# Editing an antibody against an AlpA family transcriptional regulator

The target is an AlpA family transcriptional regulator from Desulfopila sp. IMCC35006.

Target sequence: MKRVDARSEQSVSKGFYRLPQIIGDRKANPPIEPLLPISRSAFYAGIKKHIYPAPIRLSARVSLWRVEDITRLLEDLGNNKSN

Starting antibody Fv, numbered sequentially along each chain: VH: QVQLQESGPGLVKPSETLSLTCTVSGGSISSSNYYWGWIRQPPGKGLEWIGSIDDDGETFYNPSLKSRVTISVDTSKNQFSLKMNSMTAADTAVYYCAREQDGYDVDNPLETYLYFDYWGQGTLVTVSS VL: QSALTQPPSVSGAPGQRVAISCTGSSAKILARSPAHWYQQLPRTAPKLLIYGGNKRFSGVPDRFSGSQSGTSASLVITGLQPEDEADYFCQSLDLSSDVDVFGTGTKVTVL

Here is the predicted structure of the unmutated complex.
Amino acid sequence: MKRVDARSEQSVSKGFYRLPQIIGDRKANPPIEPLLPISRSAFYAGIKKHIYPAPIRLSARVSLWRVEDITRLLEDLGNNKSN
Amino acid sequence: QVQLQESGPGLVKPSETLSLTCTVSGGSISSSNYYWGWIRQPPGKGLEWIGSIDDDGETFYNPSLKSRVTISVDTSKNQFSLKMNSMTAADTAVYYCAREQDGYDVDNPLETYLYFDYWGQGTLVTVSS
Amino acid sequence: QSALTQPPSVSGAPGQRVAISCTGSSAKILARSPAHWYQQLPRTAPKLLIYGGNKRFSGVPDRFSGSQSGTSASLVITGLQPEDEADYFCQSLDLSSDVDVFGTGTKVTVL
């Protein structure tokens, strides 16, 4: 009987990112590879234009993004459906 | 290793403005993922967060002090500063600057780790005529 | 009155274990923002000991440990030594107001 890795099946249900997990942070230790390799200012500009999903704000200094919303964004960008 | 050093006057008259500067060495204030904070401690009492500032100049203040406080950053000098208006005897305290770490747990990102990893030595500010 | 309450003092003999509690006044403090702990030796600045509830900062001896459950956190010092005589503060974020809150402080006395 194979054991299924519960973390891989449940990664969506966990189901939040912080900003460095989205845009990367080369200065982190260890460095964080970006899912979407753009600047912080470009990411927030895209939020204002409704291109990127808005954060869930827990407080003024604490913002989260749903994993499923970021996953959908990346799928949409890869499919180039804006035609 | 990052080091912080407070500077400014040790004596302020009632109703006047306190102005303190924190000089950061061994690291850059322009680094992302940090806030730069001011904390005070009245003699023999506990610690009170005054406010913090990020490298872009966005400020976050304790609501109890917000009407009197301005924090600013000068990245070209690797410094950040505190101004506090309308000082009274109740504002007599040791004032600390500190680096505030903006952390989280990758496996539990709902948990927020805002904590002060490096502190200045502190400077006593006495409010007296 | 601080939203984080600590006992005013605790004491122990050298080699003993002491524990310092830090209790939040509401579910919005400590529940989603773990406690951090600072040591303040007499006439010095605070120094970080524990962050994220249970993680030791660089250079901190392993006789210092932290734990957290619900709205309560604890700092434990095992093998108590004379140099551990200091004030200890917990700290956390109040998410409802975005305020960094320090606990009331605990004086540890080594007998």

All structures and outcomes here are computed predictions, not experimental measurements.

## Heavy P109E/L114Q

Problem: In CDR-H3, heavy P109 rests on target F16 and makes a backbone hydrogen bond to target R18, while heavy L114 lies against target R61. With P109E/L114Q, is predicted binding tightened or loosened?

Solution: Greatly loosened, by the look of it, and no reliable pose emerges. Polar replacements may cost the loop both shape and nonpolar contact.

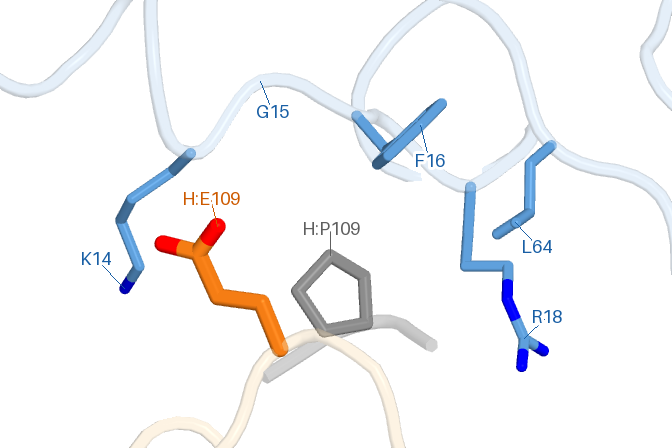
Heavy P109E overlaid on the parent's pose near target F16 and R18, with the old side chain gray, the new one orange and the target blue. These views use one predicted model apiece and draw its polar contacts as dashes; the text follows the consensus of the predictions, so the two can differ.

## Heavy Y104L and light L93R/L95F

Problem: Heavy Y104 covers target R18, P20 and Q21. In CDR-L3, light L93 grazes target S59, R61 and V62, and light L95 meets target L58 and V62. I need a binder at least as good as the parent sequence. Does this variant clear that bar?

Solution: No, it is predicted to fall far short, with no dependable pose. Losing the ring or placing arginine near target R61 could be responsible.

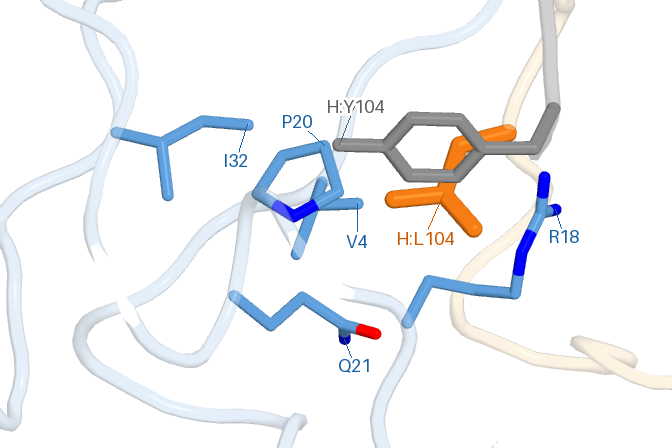
Heavy Y104L near target R18, P20 and Q21.

## Heavy D56E/F60Y/D107Y

Problem: In CDR-H2, heavy D56 has no lasting contact and heavy F60 sits against target A60 and R61. Heavy D107 brushes target K14. Do these edits compromise predicted binding?

Solution: No, they improve it, and this variant becomes the parent sequence. Heavy E56 forms a salt bridge with target R40, plausibly thanks to its longer reach. Heavy Y60 keeps the ring's contacts, heavy Y107 stays peripheral, and heavy V106 gains a backbone hydrogen bond to target Q21.

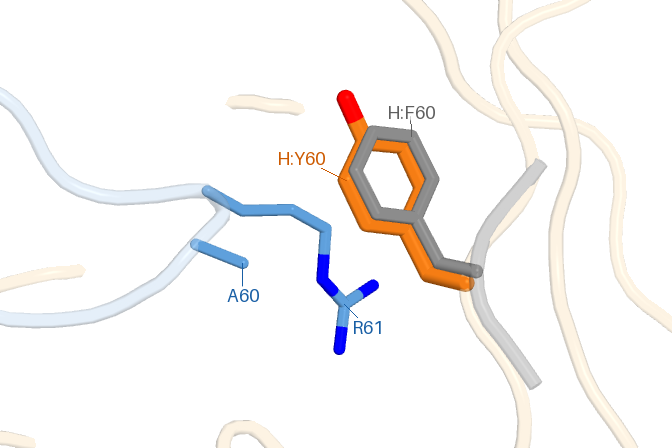
Heavy F60Y beside target A60 and R61.

## Heavy L114F and light D98S

Problem: Heavy L114 touches target R61. Light D98 nestles against target S59 through R61, with hydrogen bonds and a salt bridge to the arginine. Might these edits make a weaker binder?

Solution: Yes, a weaker one is predicted. Heavy F114 adds contact with target V62, but light S98, though still hydrogen bonding, cannot form the salt bridge. Heavy W49, in the framework, also loses target R61. The missing charge is a likely contributor.

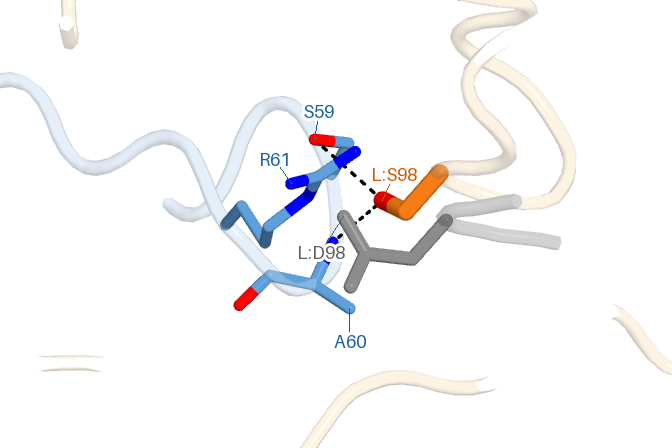
Light D98S beside target S59, A60 and R61.

## Heavy Y104T/N108K and light D100E

Problem: Heavy Y104 spans target R18, P20 and Q21, heavy N108 has no regular partner, and light D100 pairs with target R61. Is this variant expected to bind worse?

Solution: Yes, much worse. Light E100 keeps the salt bridge and heavy K108 finds no partner. Heavy T104 merely skims target I32, and heavy P109 and T112 lose their hydrogen bonds to target R18. The ring may have been holding CDR-H3 in place.

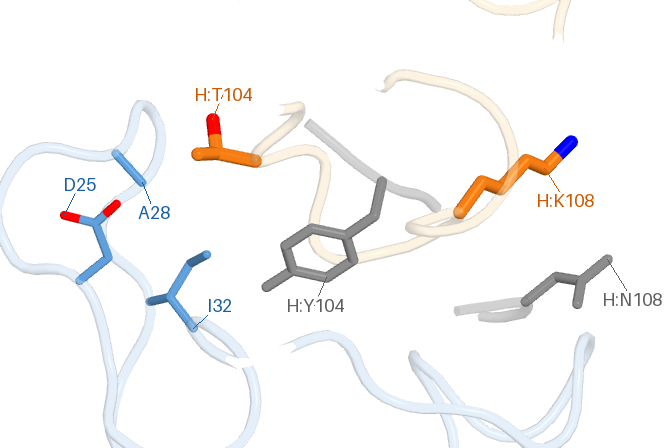
Heavy Y104T/N108K near target D25, A28 and I32, with the parent overlaid on the new pose.

## Heavy Y35E/Y60E

Problem: Heavy Y35, in CDR-H1, and heavy Y60 both flank target R61, the latter also touching target A60. Do glutamates here tighten or loosen predicted binding?

Solution: They loosen it sharply, leaving no credible pose. Arginine's flat, charged end sits well against aromatic rings, and extra negative charge apparently cannot replace them.

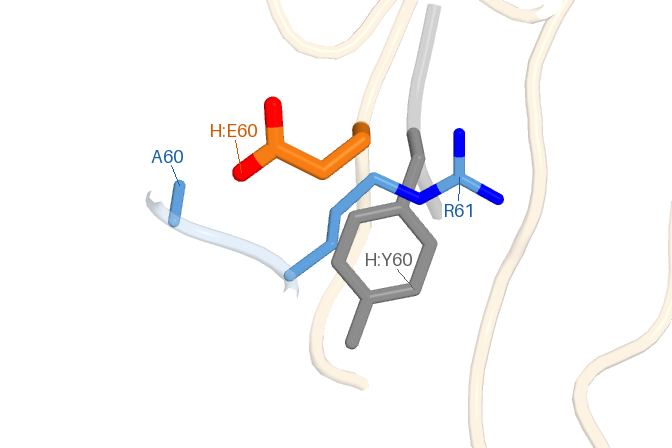
Heavy Y60E beside target A60 and R61.

## Heavy S32G/Y104F and light D100L

Problem: Heavy S32 grazes target R40, heavy Y104 covers target R18, P20 and Q21, and light D100 makes a salt bridge with target R61. Does this variant at least equal the parent sequence?

Solution: No, it is predicted to fall short. Heavy F104 preserves the ring's contacts, but light L100 gives up the salt bridge. Heavy G32 loses touch with target R40, as does the salt bridge from heavy D55. The lost charge pairs seem the likelier cause.

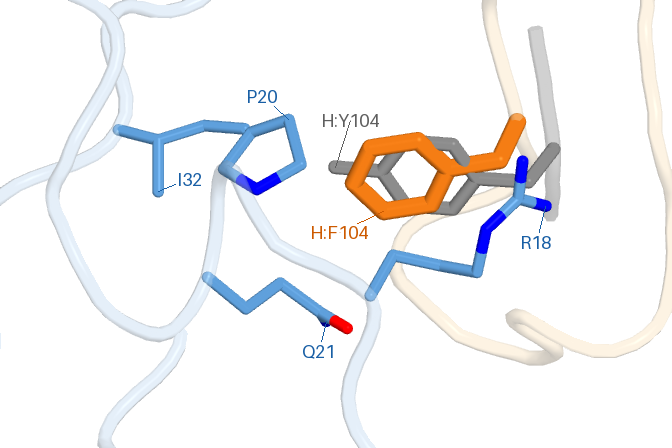
Heavy Y104F against target R18, P20 and Q21.

## Heavy E111I and light L95I

Problem: Heavy E111 only brushes target R18, while light L95 rests on target L58 and V62. Do isoleucines here compromise predicted binding?

Solution: No, they improve it, giving a new parent sequence. Heavy I111 still just brushes target R18, and light I95 keeps only target L58. Heavy L110 loses target L64, and light D98 loses backbone hydrogen bonds with target R61. The contacts do not explain the gain.

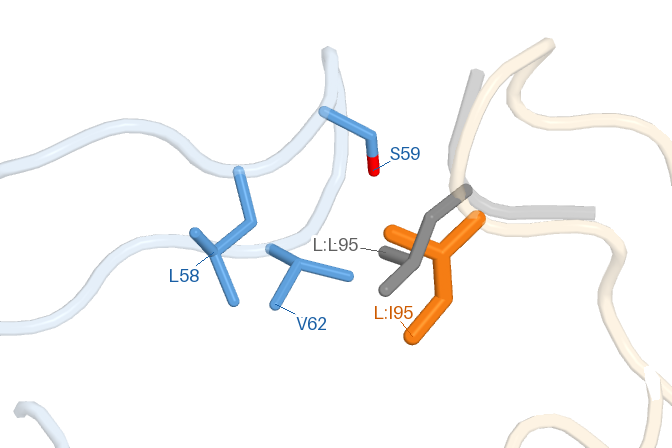
Light L95I near target L58, S59 and V62.

## Heavy Y35H/Y60L

Problem: Heavy Y35 leans on target R61, and heavy Y60 on target A60 and R61. Could you tell me whether these edits weaken binding?

Solution: Yes, the predicted loss is large. Both new residues still touch target R61, but heavy L60 and light D98 no longer fit against target A60, although the latter gains hydrogen bonds. A smaller ring and a leucine probably enclose the arginine less well.

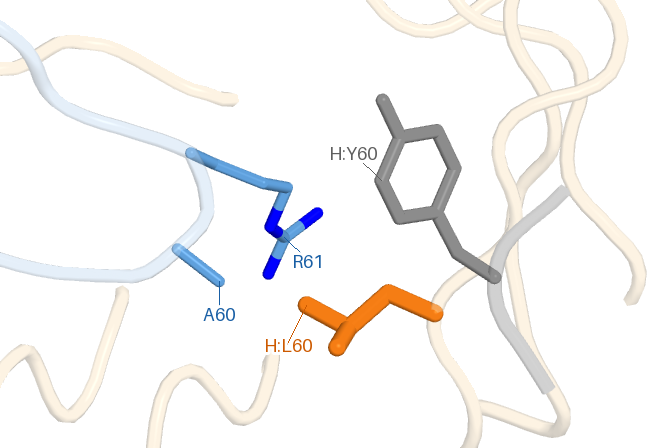
Heavy Y60L beside target A60 and R61.

## Heavy V106I/T112V

Problem: Heavy V106 hydrogen bonds to target Q21 through its backbone. Heavy T112 hydrogen bonds to target R18 and touches target V62. Is this variant expected to bind worse?

Solution: Yes, worse. Heavy V112 keeps the nonpolar contact but has no hydroxyl for target R18, and heavy I106 and P109 lose their backbone hydrogen bonds. A new salt bridge from heavy D102 to target R18 apparently cannot compensate.

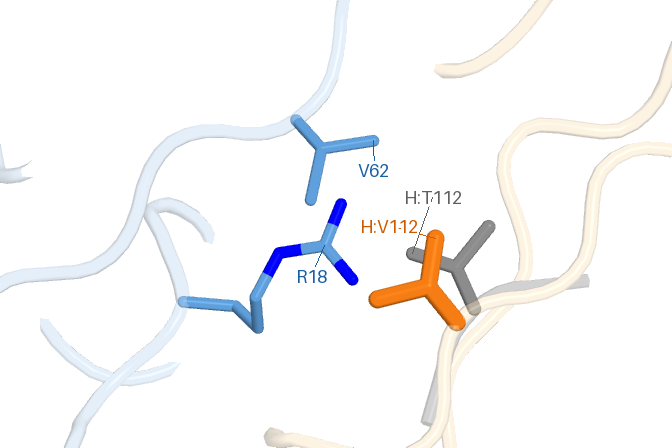
Heavy T112V near target R18 and V62.

## Heavy N33G/G103S

Problem: Heavy N33 skims target D25 and K27, and heavy G103 skims target R18. With these edits, is predicted binding tightened or loosened?

Solution: Seemingly neither, so the parent sequence stays. Heavy G33 drops out of contact and heavy S103 remains marginal, suggesting that neither position contributes much.

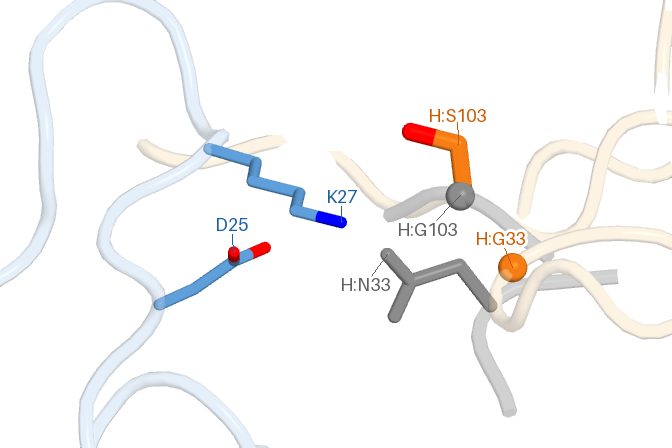
Heavy N33G/G103S with target D25 and K27.

## Heavy E58R/V106I and light V99T

Problem: Heavy E58 and light V99 have no consistent partners, while the heavy V106 backbone bonds to target Q21. Does this variant hold up against the parent sequence?

Solution: Yes, it is predicted to match it, though it is not carried forward. Heavy R58 approaches the like-charged target R40 without obvious cost, and light T99 stays clear. Heavy I106 keeps its hydrogen bond here, which hints that heavy T112V was the trouble earlier.

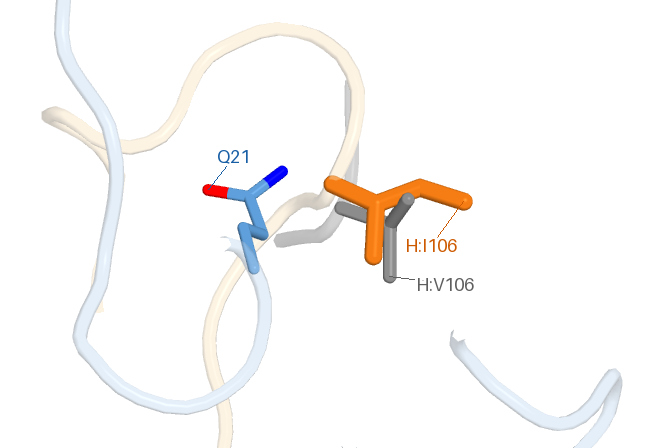
Heavy V106I beside target Q21.

## Heavy E100Q and light P34L

Problem: Heavy E100, in CDR-H3, forms a salt bridge with target R61. Light P34, in CDR-L1, makes no steady contact. Do these edits compromise predicted binding?

Solution: Yes, they do. Heavy Q100 trades the salt bridge for a hydrogen bond, and light L34 remains out of contact. Either the lost charge or a change in the light loop's shape could matter; this variant cannot separate them.

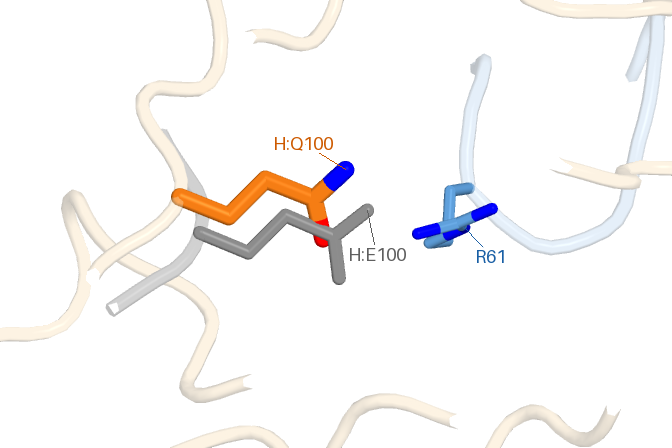
Heavy E100Q beside target R61.

## Heavy G103L/L110E and light D98V

Problem: Heavy G103 lies at the edge of target R18, heavy L110 rests on target F16, and light D98 grips target S59 through R61. Might this combination make a weaker binder?

Solution: Yes, far weaker in the prediction, with no trustworthy pose. Putting charge against a phenylalanine while removing an arginine's acidic partner probably mismatches both patches.

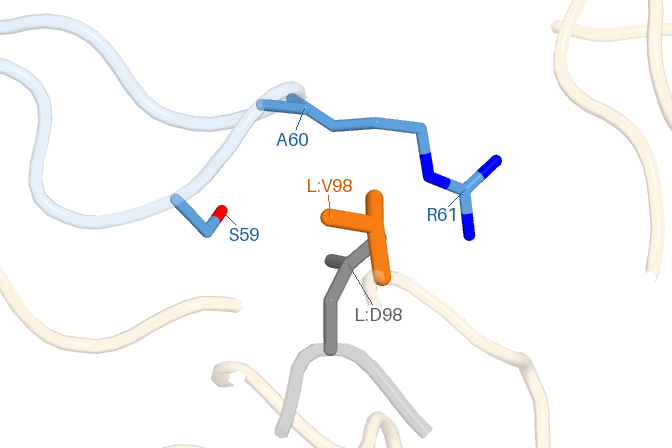
Light D98V beside target S59, A60 and R61.

## Heavy Y35W/V106S

Problem: Heavy Y35 borders target R61, and heavy V106 makes its backbone hydrogen bond to target Q21. Is this variant expected to bind worse?

Solution: Yes, worse. Heavy W35 still meets target R61, but heavy S106 loses the bond. A branched side chain may help position this backbone, though the bulkier tryptophan could also be at fault.

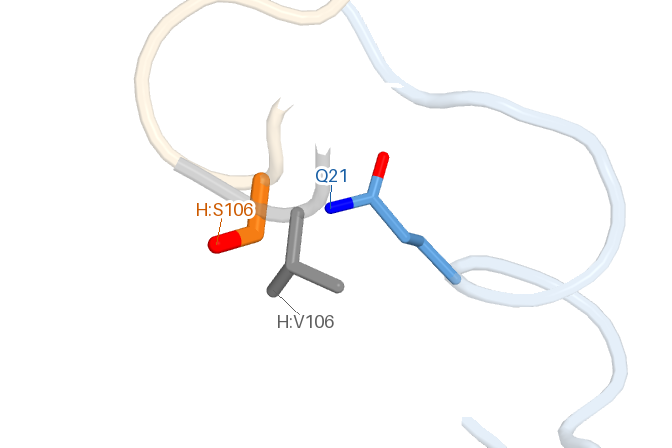
Heavy V106S beside target Q21.

## Heavy S32F/G103N and light L93V

Problem: These positions make only glancing contacts: heavy S32 with target R40, heavy G103 with target R18, and light L93 with target R61 and V62. Is predicted binding tightened or loosened?

Solution: Loosened, it appears. Heavy F32 settles against target R40, while the other edits stay marginal. However, heavy W49 and L114 lose target R61, and heavy P109 loses target F16. Those losses may outweigh the new contact and the hydrogen bonds light D98 gains.

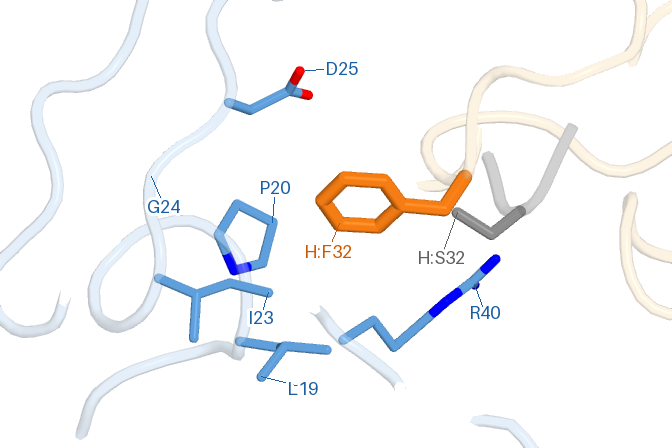
Heavy S32F near target P20, D25 and R40.

## Heavy Y104H/L110Y

Problem: Heavy Y104 lies across target R18, P20 and Q21, and heavy L110 touches target F16. Is this variant at least as good as the parent sequence?

Solution: No, it is predicted to fall far short. Heavy Y110 adds target L64, but heavy H104 shifts to target P20, D25 and I32. Heavy V106 loses its bond to target Q21 and heavy P109 leaves target F16, suggesting a displaced CDR-H3.

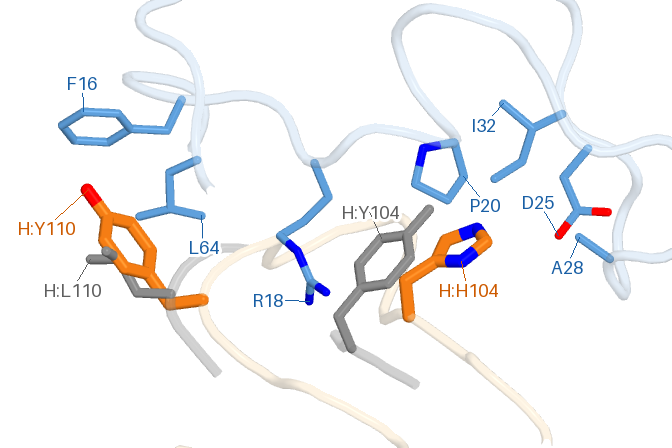
Heavy Y104H/L110Y among target F16, R18, P20, D25, I32 and L64.

## Heavy S32Q/E100Q

Problem: Heavy S32 hardly reaches target R40, and heavy E100 pairs with target R61. Do glutamines here compromise predicted binding?

Solution: No, they improve it, and the variant is kept. Heavy Q32 lies along target R40, heavy Q100 hydrogen bonds to target R61, and heavy L110 regains target L64. Since heavy E100Q fared worse alongside light P34L, the partner edit seems to matter: heavy S32Q may help, light P34L may hurt, or both.

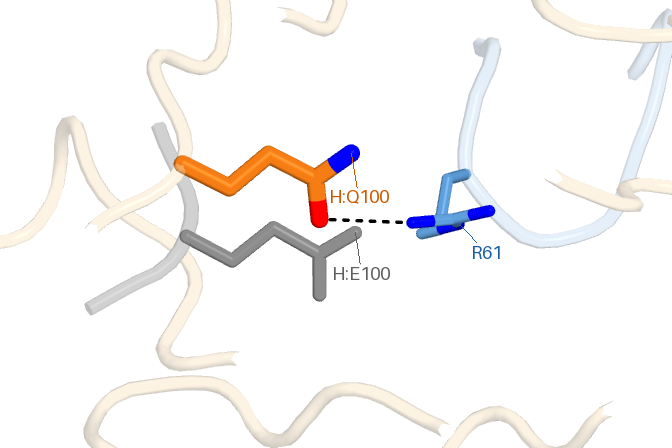
Heavy E100Q beside target R61.

## What this target wants from a binder

The best design carries heavy S32Q/D56E/F60Y/E100Q/D107Y/E111I and light L95I. It has a confidently modelled interface and is predicted to bind far better than the start.

Final sequence: VH: QVQLQESGPGLVKPSETLSLTCTVSGGSISSQNYYWGWIRQPPGKGLEWIGSIDDEGETYYNPSLKSRVTISVDTSKNQFSLKMNSMTAADTAVYYCARQQDGYDVYNPLITYLYFDYWGQGTLVTVSS VL: QSALTQPPSVSGAPGQRVAISCTGSSAKILARSPAHWYQQLPRTAPKLLIYGGNKRFSGVPDRFSGSQSGTSASLVITGLQPEDEADYFCQSLDISSDVDVFGTGTKVTVL

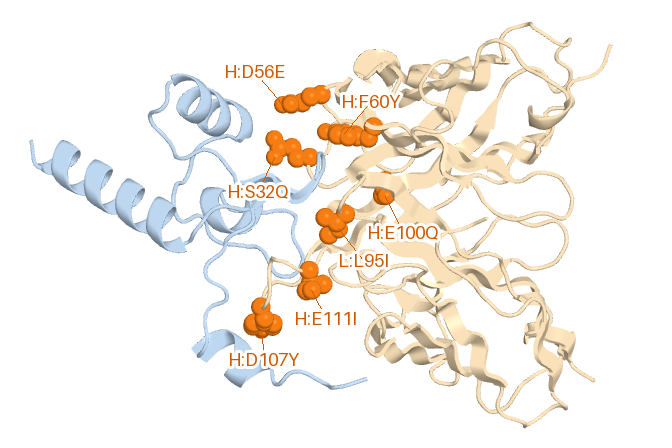
The final complex, with the target pale blue, the binder pale orange and side chains that differ from the start as orange spheres.

Because edits always came in groups, these preferences are inferences. Around target R61, the predictions favor tyrosines at heavy 35 and 60, supported by heavy W49 and L114, and acids at light 98 and 100. Heavy 100 can be a neutral hydrogen bonder. At target R40, they favor heavy D55 and E56, with glutamine at heavy 32.

Along CDR-H3, they favor tyrosine at heavy 104 over target R18, P20 and Q21, where only phenylalanine preserved its contacts. They also favor valine or isoleucine at heavy 106, heavy P109 and L110 against target F16, and the heavy T112 hydroxyl for target R18. Isoleucine at light 95 suits target L58.

The predictions disfavor replacing the rings around target R61 with smaller or acidic residues, removing the light chain's acids there, or putting charge against target F16. Added contact alone is a poor guide, especially when established contacts are lost elsewhere.